Client: The target is a YgjP-like metallopeptidase domain-containing protein from unclassified Candidatus Peregrinibacteria, possibly just one domain of it: MSFFSLQTETPTFTLKVSSRARRLRLIVKETGEVIVTCPRWISRRRATQFVVQHESWIAVQQEKARRREGPRYSLSGGSLEEYQENKERARTIVTGLIAEFNAHYTFSYGTVRIKNTSSRWGSCSAKGNLNFNYRIAFLPRHLAEYIVVHELCHLKELNHSKRFWECVAETIPHYDLCRAELRK

The starting binder is a nanobody: EVQLVESGGGTVQPGGSLRLSCEVSGTDAVIYYMGWDRQAPGKQRELVATITVHGGAKYADSVKGRFAISRDKDKNTVYLEMNNLKPEDTAVYYCDVNYGYFDSSVMGMSWGQGTQVTVSS

Predicted starting complex, target first:
């Protein structure tokens, strides 16, 4: 399996070339449409890289654009049946994301467990064991990424200090938007 | 308006080293990424390296292990250490910055004027 098999799809966007533009500009419209305006000398490949760099931010803006009460991500109401049906899919998602992001961090960790709890999305023990709620399988990718990176960074910083958030921001620069979305 | 000023370019022999720097000024925006693009003669502009404001770095495959990007948090300055330079690294190098504004649905990226790097015997 190549590392590309773990990547999410690039957000759909419309590329507009402008002879007067001197910079790249990305806007997420109220419809959720993503429009990138670029100078003539910027390739579609380079514009796509810019879009990919901001895919988590784009997803948050698209959610805001829906204007209705956004999806509420809940930890309550899980059943043993739901847990059993989704545990292995959650493990696959989590282990794939760990591999992807830990290529950057190179932390050592112990076991990875998928849990059915009502209190939190994840945890990291002092011994470096990582736990994730099976409901992570129901989240949009940008939130699952944030939760996984959050717990990875606890391998370095156990509390939510400035150093902890600096660690998270190394790969999830828009982590504050992810936090806000999970607390709706 | 965002202003970016690159420096440190020049001519070196193959295997040589250079250090580029870029100072970013003139913005009230939130900076998310800083980085370096390059454009060789007859080629399209390509991303070389990028860094988050908290230090996470990524590189093009062609420069991994030879180039190192870093930043100075206090001065909005980004650096590119280029080692073991090859003739194919010859290009104009452009500093880039990715930025947004609070509570905005707009993300921008700007480049500087560029600094020439030439690797020749």

Where do they meet?

Consultant: The site spans the target's strand from L24 to V28, a helical face including R46, F50, Q53, H54 and W57, and loop residues such as F3, R23, W41 and I42. Numbering is sequential along each chain, without an antibody scheme. Every structure and binding change here comes from computation, not measurement.

Client: Call the best design so far the reference. Suppose it acquires Y to L at position 33, D to I at 96 and S to G at 105. Which way would binding move?

Consultant: Downward, by prediction. The binder's CDR1 residue Y33 hydrogen-bonds to the target's Q53 backbone and packs against H54 and P173, whereas leucine finds no steady partner. In CDR3, isoleucine cannot keep D96's salt bridge to target R46, and glycine retains only the backbone pairing with target V28. Any of these losses could contribute.

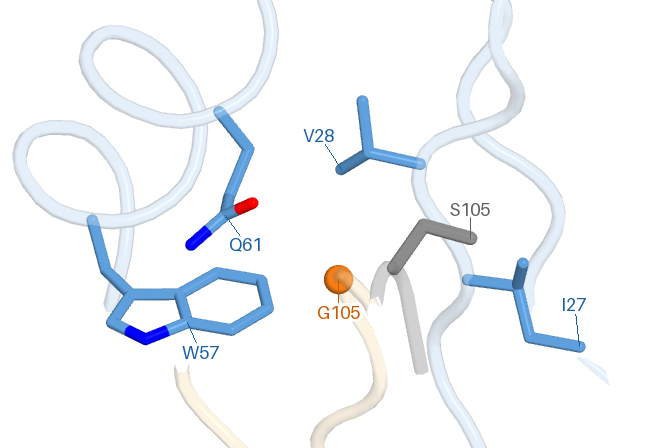
S to G at binder position 105 near target I27, V28, W57 and Q61, with the old side chain gray, the new orange and target residues blue. Here and below, any dashes link polar atoms that lie close in one sampled model; some don't hold up in repeat predictions, and the text doesn't count them.

Client: Compare T to H at position 50, in CDR2, with the reference. Which binds more tightly?

Consultant: The reference is predicted to. Histidine keeps threonine's hydrogen bond to target Q53 and adds packing there, so the contacts don't explain the decline.

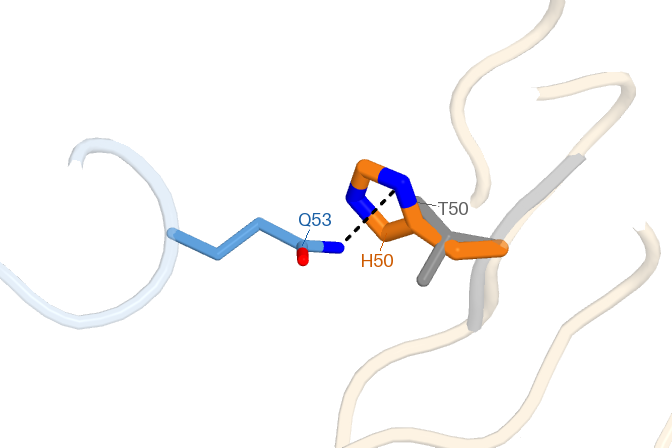
T to H at binder position 50, beside target Q53.

Client: Is a design with Y to P at position 99, V to T at 106 and M to K at 109 tighter or looser?

Consultant: Far looser in the prediction, with no reliable docked arrangement. In the reference's CDR3, Y99 hydrogen-bonds to target R23, V106 rests on R25 and I27, and M109 lies against L24, R46 and F50. Lysine's charge plausibly suits that largely greasy, arginine-flanked spot poorly, but proline's rigidity or threonine's polarity could also matter.

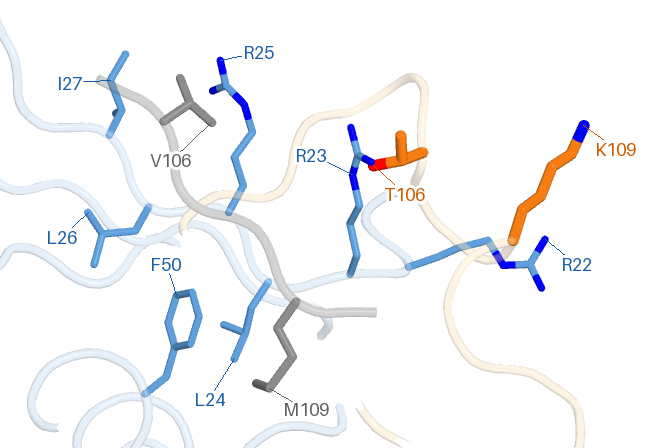
M to K at binder position 109 and V to T at 106, overlaid on the reference pose near target R22 to I27 and F50.

Client: Is binding better after Y to L at position 32?

Consultant: Not better; the prediction is unchanged. This CDR1 tyrosine packs against target H174, while leucine only grazes H54 and P173. The ring's contact seems dispensable.

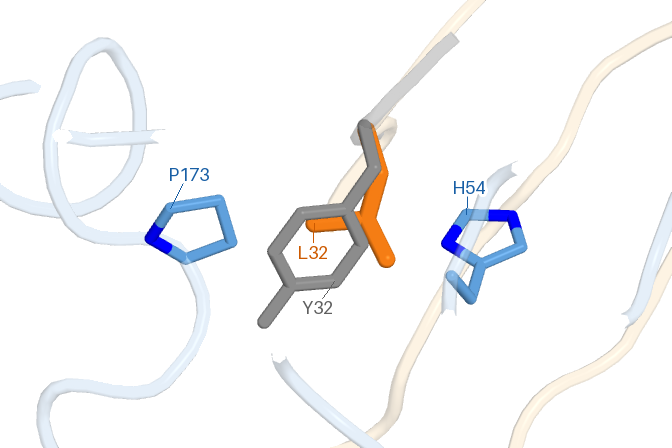
Y to L at binder position 32, near target H54 and P173.

Client: What would you anticipate from S to T at position 105?

Consultant: Essentially no predicted change. Threonine keeps the backbone pairing with target V28 but loses serine's additional hydrogen bond to that backbone, apparently at little cost.

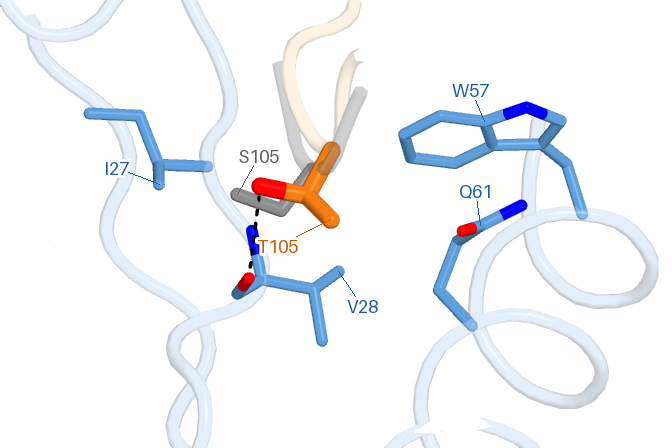
S to T at binder position 105, near target I27, V28, W57 and Q61.

Client: Does the nanobody bind better with S to N at position 105?

Consultant: Yes, it is predicted to, and this becomes the reference. Asparagine preserves serine's hydrogen bonding to target V28 and also packs against I27. Its longer polar side chain probably helps by doing both jobs. The gain comes despite binder K73 now approaching the like-charged target K162.

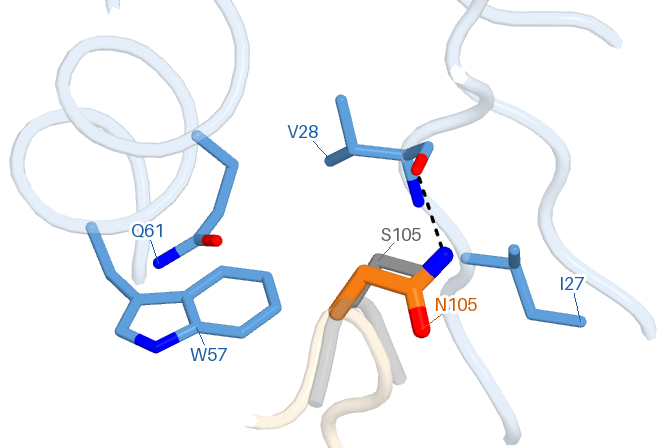
S to N at binder position 105, near target I27, V28, W57 and Q61.

Client: If this reference acquires Y to L at position 59, where would binding move?

Consultant: Probably nowhere; the prediction stays flat. Either side chain at this CDR2 position only brushes target F3. Binder K73 moves away from target K162, without evident benefit.

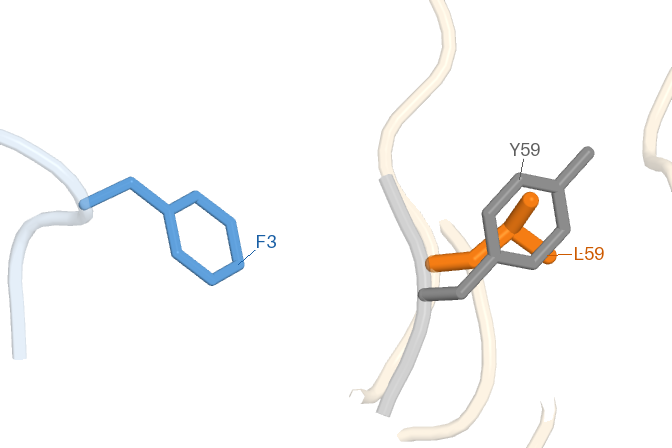
Y to L at binder position 59, near target F3.

Client: Which binds more tightly, the reference or a design with S to Y at position 104?

Consultant: The reference, as modelled. This CDR3 serine skims target W57 and Q61, and tyrosine merely skims W57, so the ring gains no real packing. Elsewhere, binder H54 loses contact with target E166, and the K73 approach to K162 disappears. The cause of the decline is unclear.

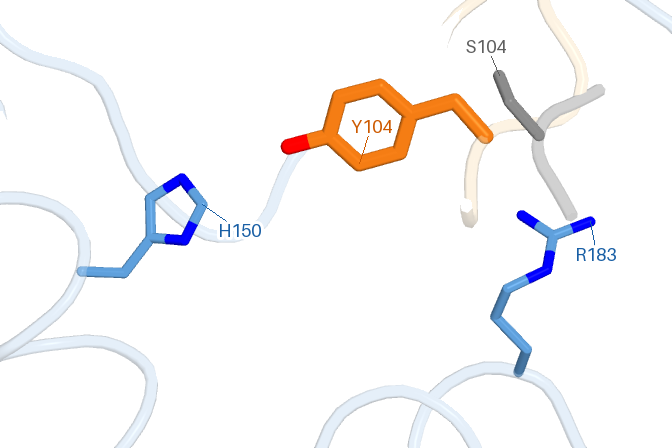
S to Y at binder position 104, with target H150 and R183.

Client: With T to F at position 50, N to K at 105 and M to F at 107, is binding tighter or looser?

Consultant: Predicted to be much looser, and no convincing complex emerges. The reference's T50 contacts target F3, F4 and Q53, and N105 holds I27 and V28. Its M107 pairs backbones with target L26 while nestling among F50, H54 and W57. A rigid ring may fit there less well than flexible methionine, but the mutations' effects cannot be separated.

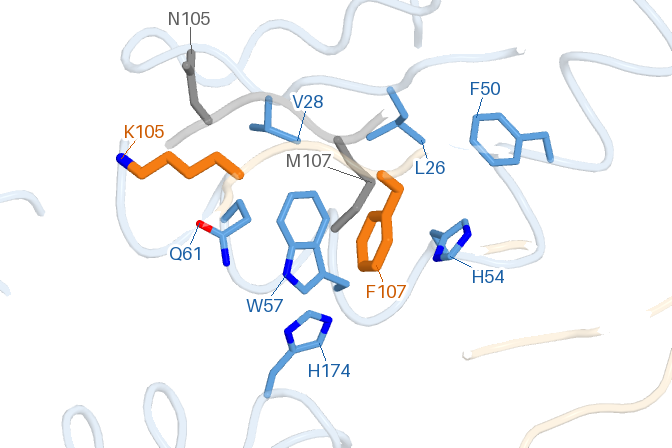
M to F at binder position 107 and N to K at 105, near target L26, V28, F50, H54, W57 and Q61.

Client: Does Y to R at position 59 improve binding, or not?

Consultant: It leaves predicted binding about level. Like tyrosine and leucine, arginine hardly reaches target F3, which suggests this side chain contributes little.

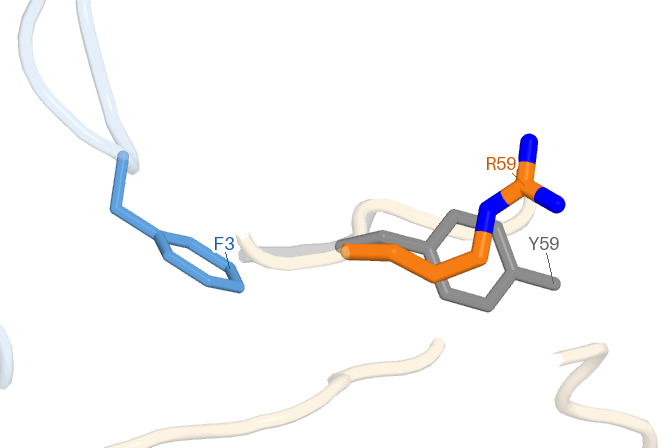
Y to R at binder position 59, near target F3.

Client: What would you expect from G to E at position 55, D to Y at 96 and V to I at 106?

Consultant: A predicted decline. Position 55, in CDR2, has no lasting target contact either way, and isoleucine covers target R25 and I27 as valine does. Tyrosine gives up the salt bridge to target R46 for glancing contact with R46 and Q53. That lost charge pair is the likeliest cause, although binder N98 gains a hydrogen bond to Q53.

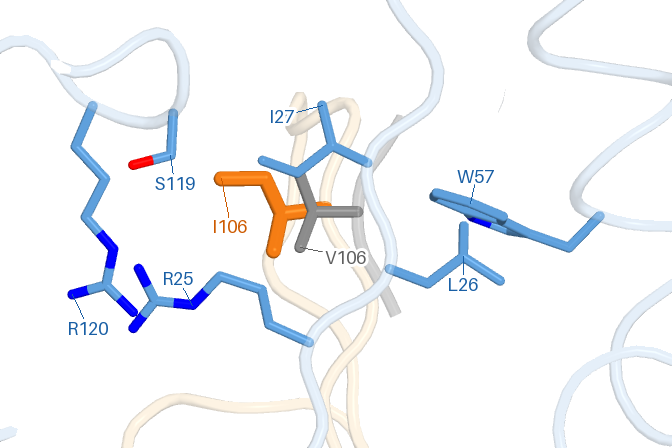
V to I at binder position 106, near target R25, L26, I27 and W57.

Client: Does the nanobody bind better with M to L at position 109?

Consultant: Yes, better by prediction, so the mutation carries forward. Leucine keeps the backbone bond to target L24 and the packing on L24 and F50, while dropping methionine's contact with R46. A compact, branched side chain presumably fits this hydrophobic patch more snugly.

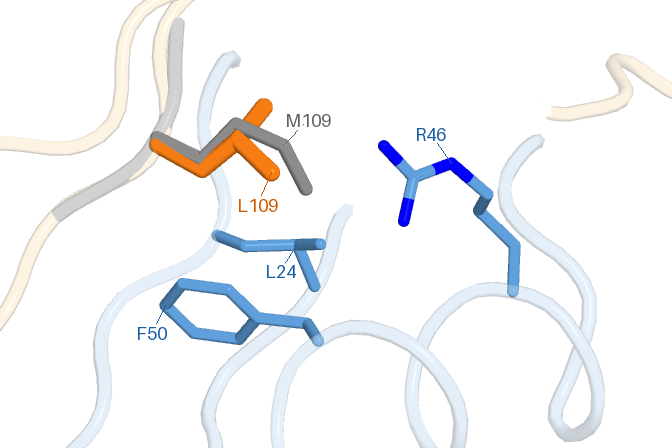
M to L at binder position 109, near target L24, R46 and F50.

Client: Suppose the reference gains N to S at position 98, V to I at 106 and G to D at 108. Which way would binding go?

Consultant: Upward, the prediction says, and all three join the reference. Glycine only grazes target L24 and F50, whereas aspartate packs against R23 and R25 and forms salt bridges with them. Serine keeps the hydrogen bond to target H54 but loses the packing, and isoleucine stays on R25 while leaving I27. The new charge pairing is the most plausible source of the gain, though no design isolates it.

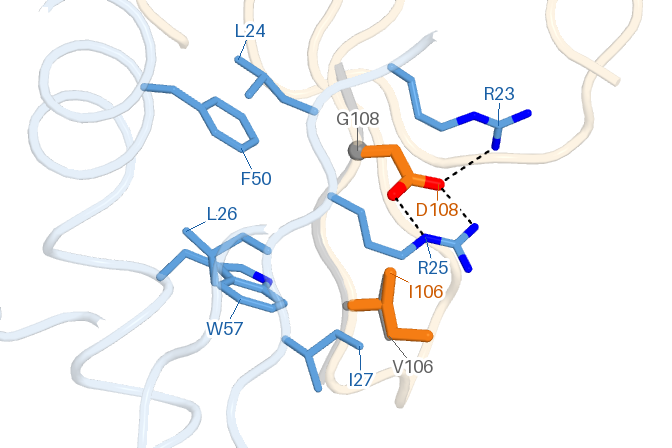
V to I at binder position 106 and G to D at 108, near target R23 to I27, F50 and W57.

Client: Compare the reference with D to G at position 28, Y to W at 99 and M to L at 107. Which binds more tightly?

Consultant: Neither; the predictions look equivalent, and the reference stays. Position 28, in CDR1, makes no stable target contact in either. Tryptophan loses tyrosine's hydrogen bond to target R23. Leucine keeps the backbone bond to target L26 and the packing on H54 and W57, but leaves F50. Together, these losses seem tolerated.

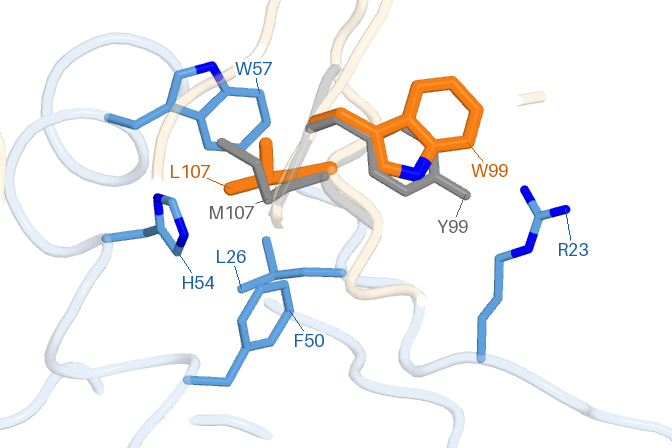
M to L at binder position 107 and Y to W at 99, near target R23, L26, F50, H54 and W57.

Client: Is a design with T to R at position 50 tighter or looser?

Consultant: Neither; predicted affinity matches the reference. Threonine now packs against target F3, and arginine trades that for Q53. Since long arginine is tolerated here, size alone seems unlikely to explain histidine's earlier decline.

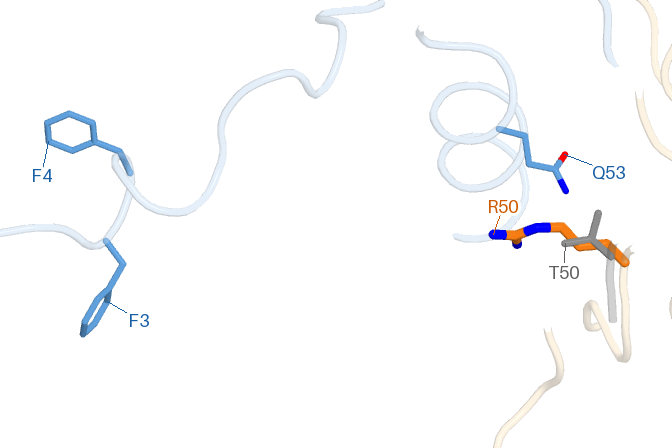
T to R at binder position 50, near target F3, F4 and Q53.

Client: Is binding better after L to F at position 109?

Consultant: No, it is predicted to be worse. Phenylalanine keeps leucine's contacts with target L24 and F50 and reaches R46. However, binder R45 loses its packing on target I42, and binder L47 and K58 lose theirs on F3. The bulkier ring may nudge the nanobody away from those contacts.

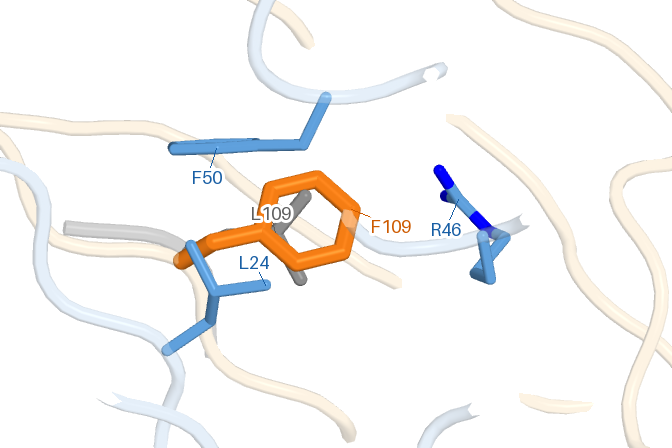
L to F at binder position 109, near target L24, R46 and F50.

Client: Which design is best overall?

Consultant: The one with N to S at position 98, S to N at 105, V to I at 106, G to D at 108 and M to L at 109, all in CDR3. It is predicted to bind far better than the start, with a confidently modelled interface: EVQLVESGGGTVQPGGSLRLSCEVSGTDAVIYYMGWDRQAPGKQRELVATITVHGGAKYADSVKGRFAISRDKDKNTVYLEMNNLKPEDTAVYYCDVSYGYFDSNIMDLSWGQGTQVTVSS

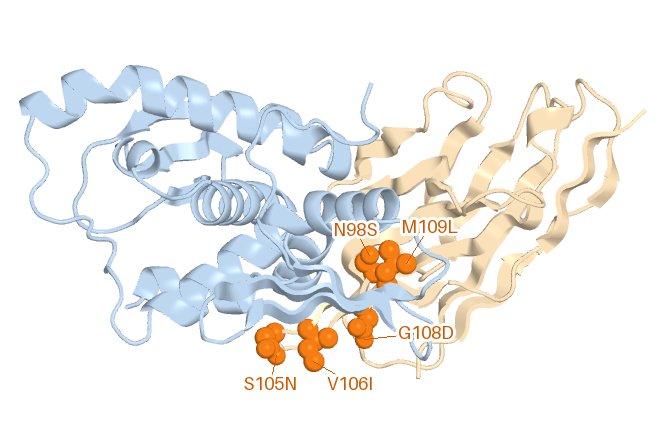
The final complex, with the target pale blue, the binder pale orange and side chains that differ from the start as orange spheres.

Client: So what does this target want from a binder?

Consultant: The predictions favor a CDR3 running alongside the target's strand, with binder positions 105, 107 and 109 pairing backbones with V28, L26 and L24. They favor asparagine at 105, methionine or perhaps leucine at 107 against target H54 and W57, and leucine at 109 against L24 and F50.

Around that core, they favor acids facing the target's arginines: binder D96 and D37 at R46, and D108 at R23 and R25. The best design also has a small hydrogen-bonding residue at 98 for target H54, Y33 on the target's helix, and framework L47 and W111 covering target F3, F4, W41 and I42.

Binder positions 32 and 59 look permissive. The predictions argue against phenylalanine at 109, histidine at 50 and tyrosine at 104. With less certainty, because those mutations come in groups, they also discourage removing the acid at 96 or putting lysine at 109.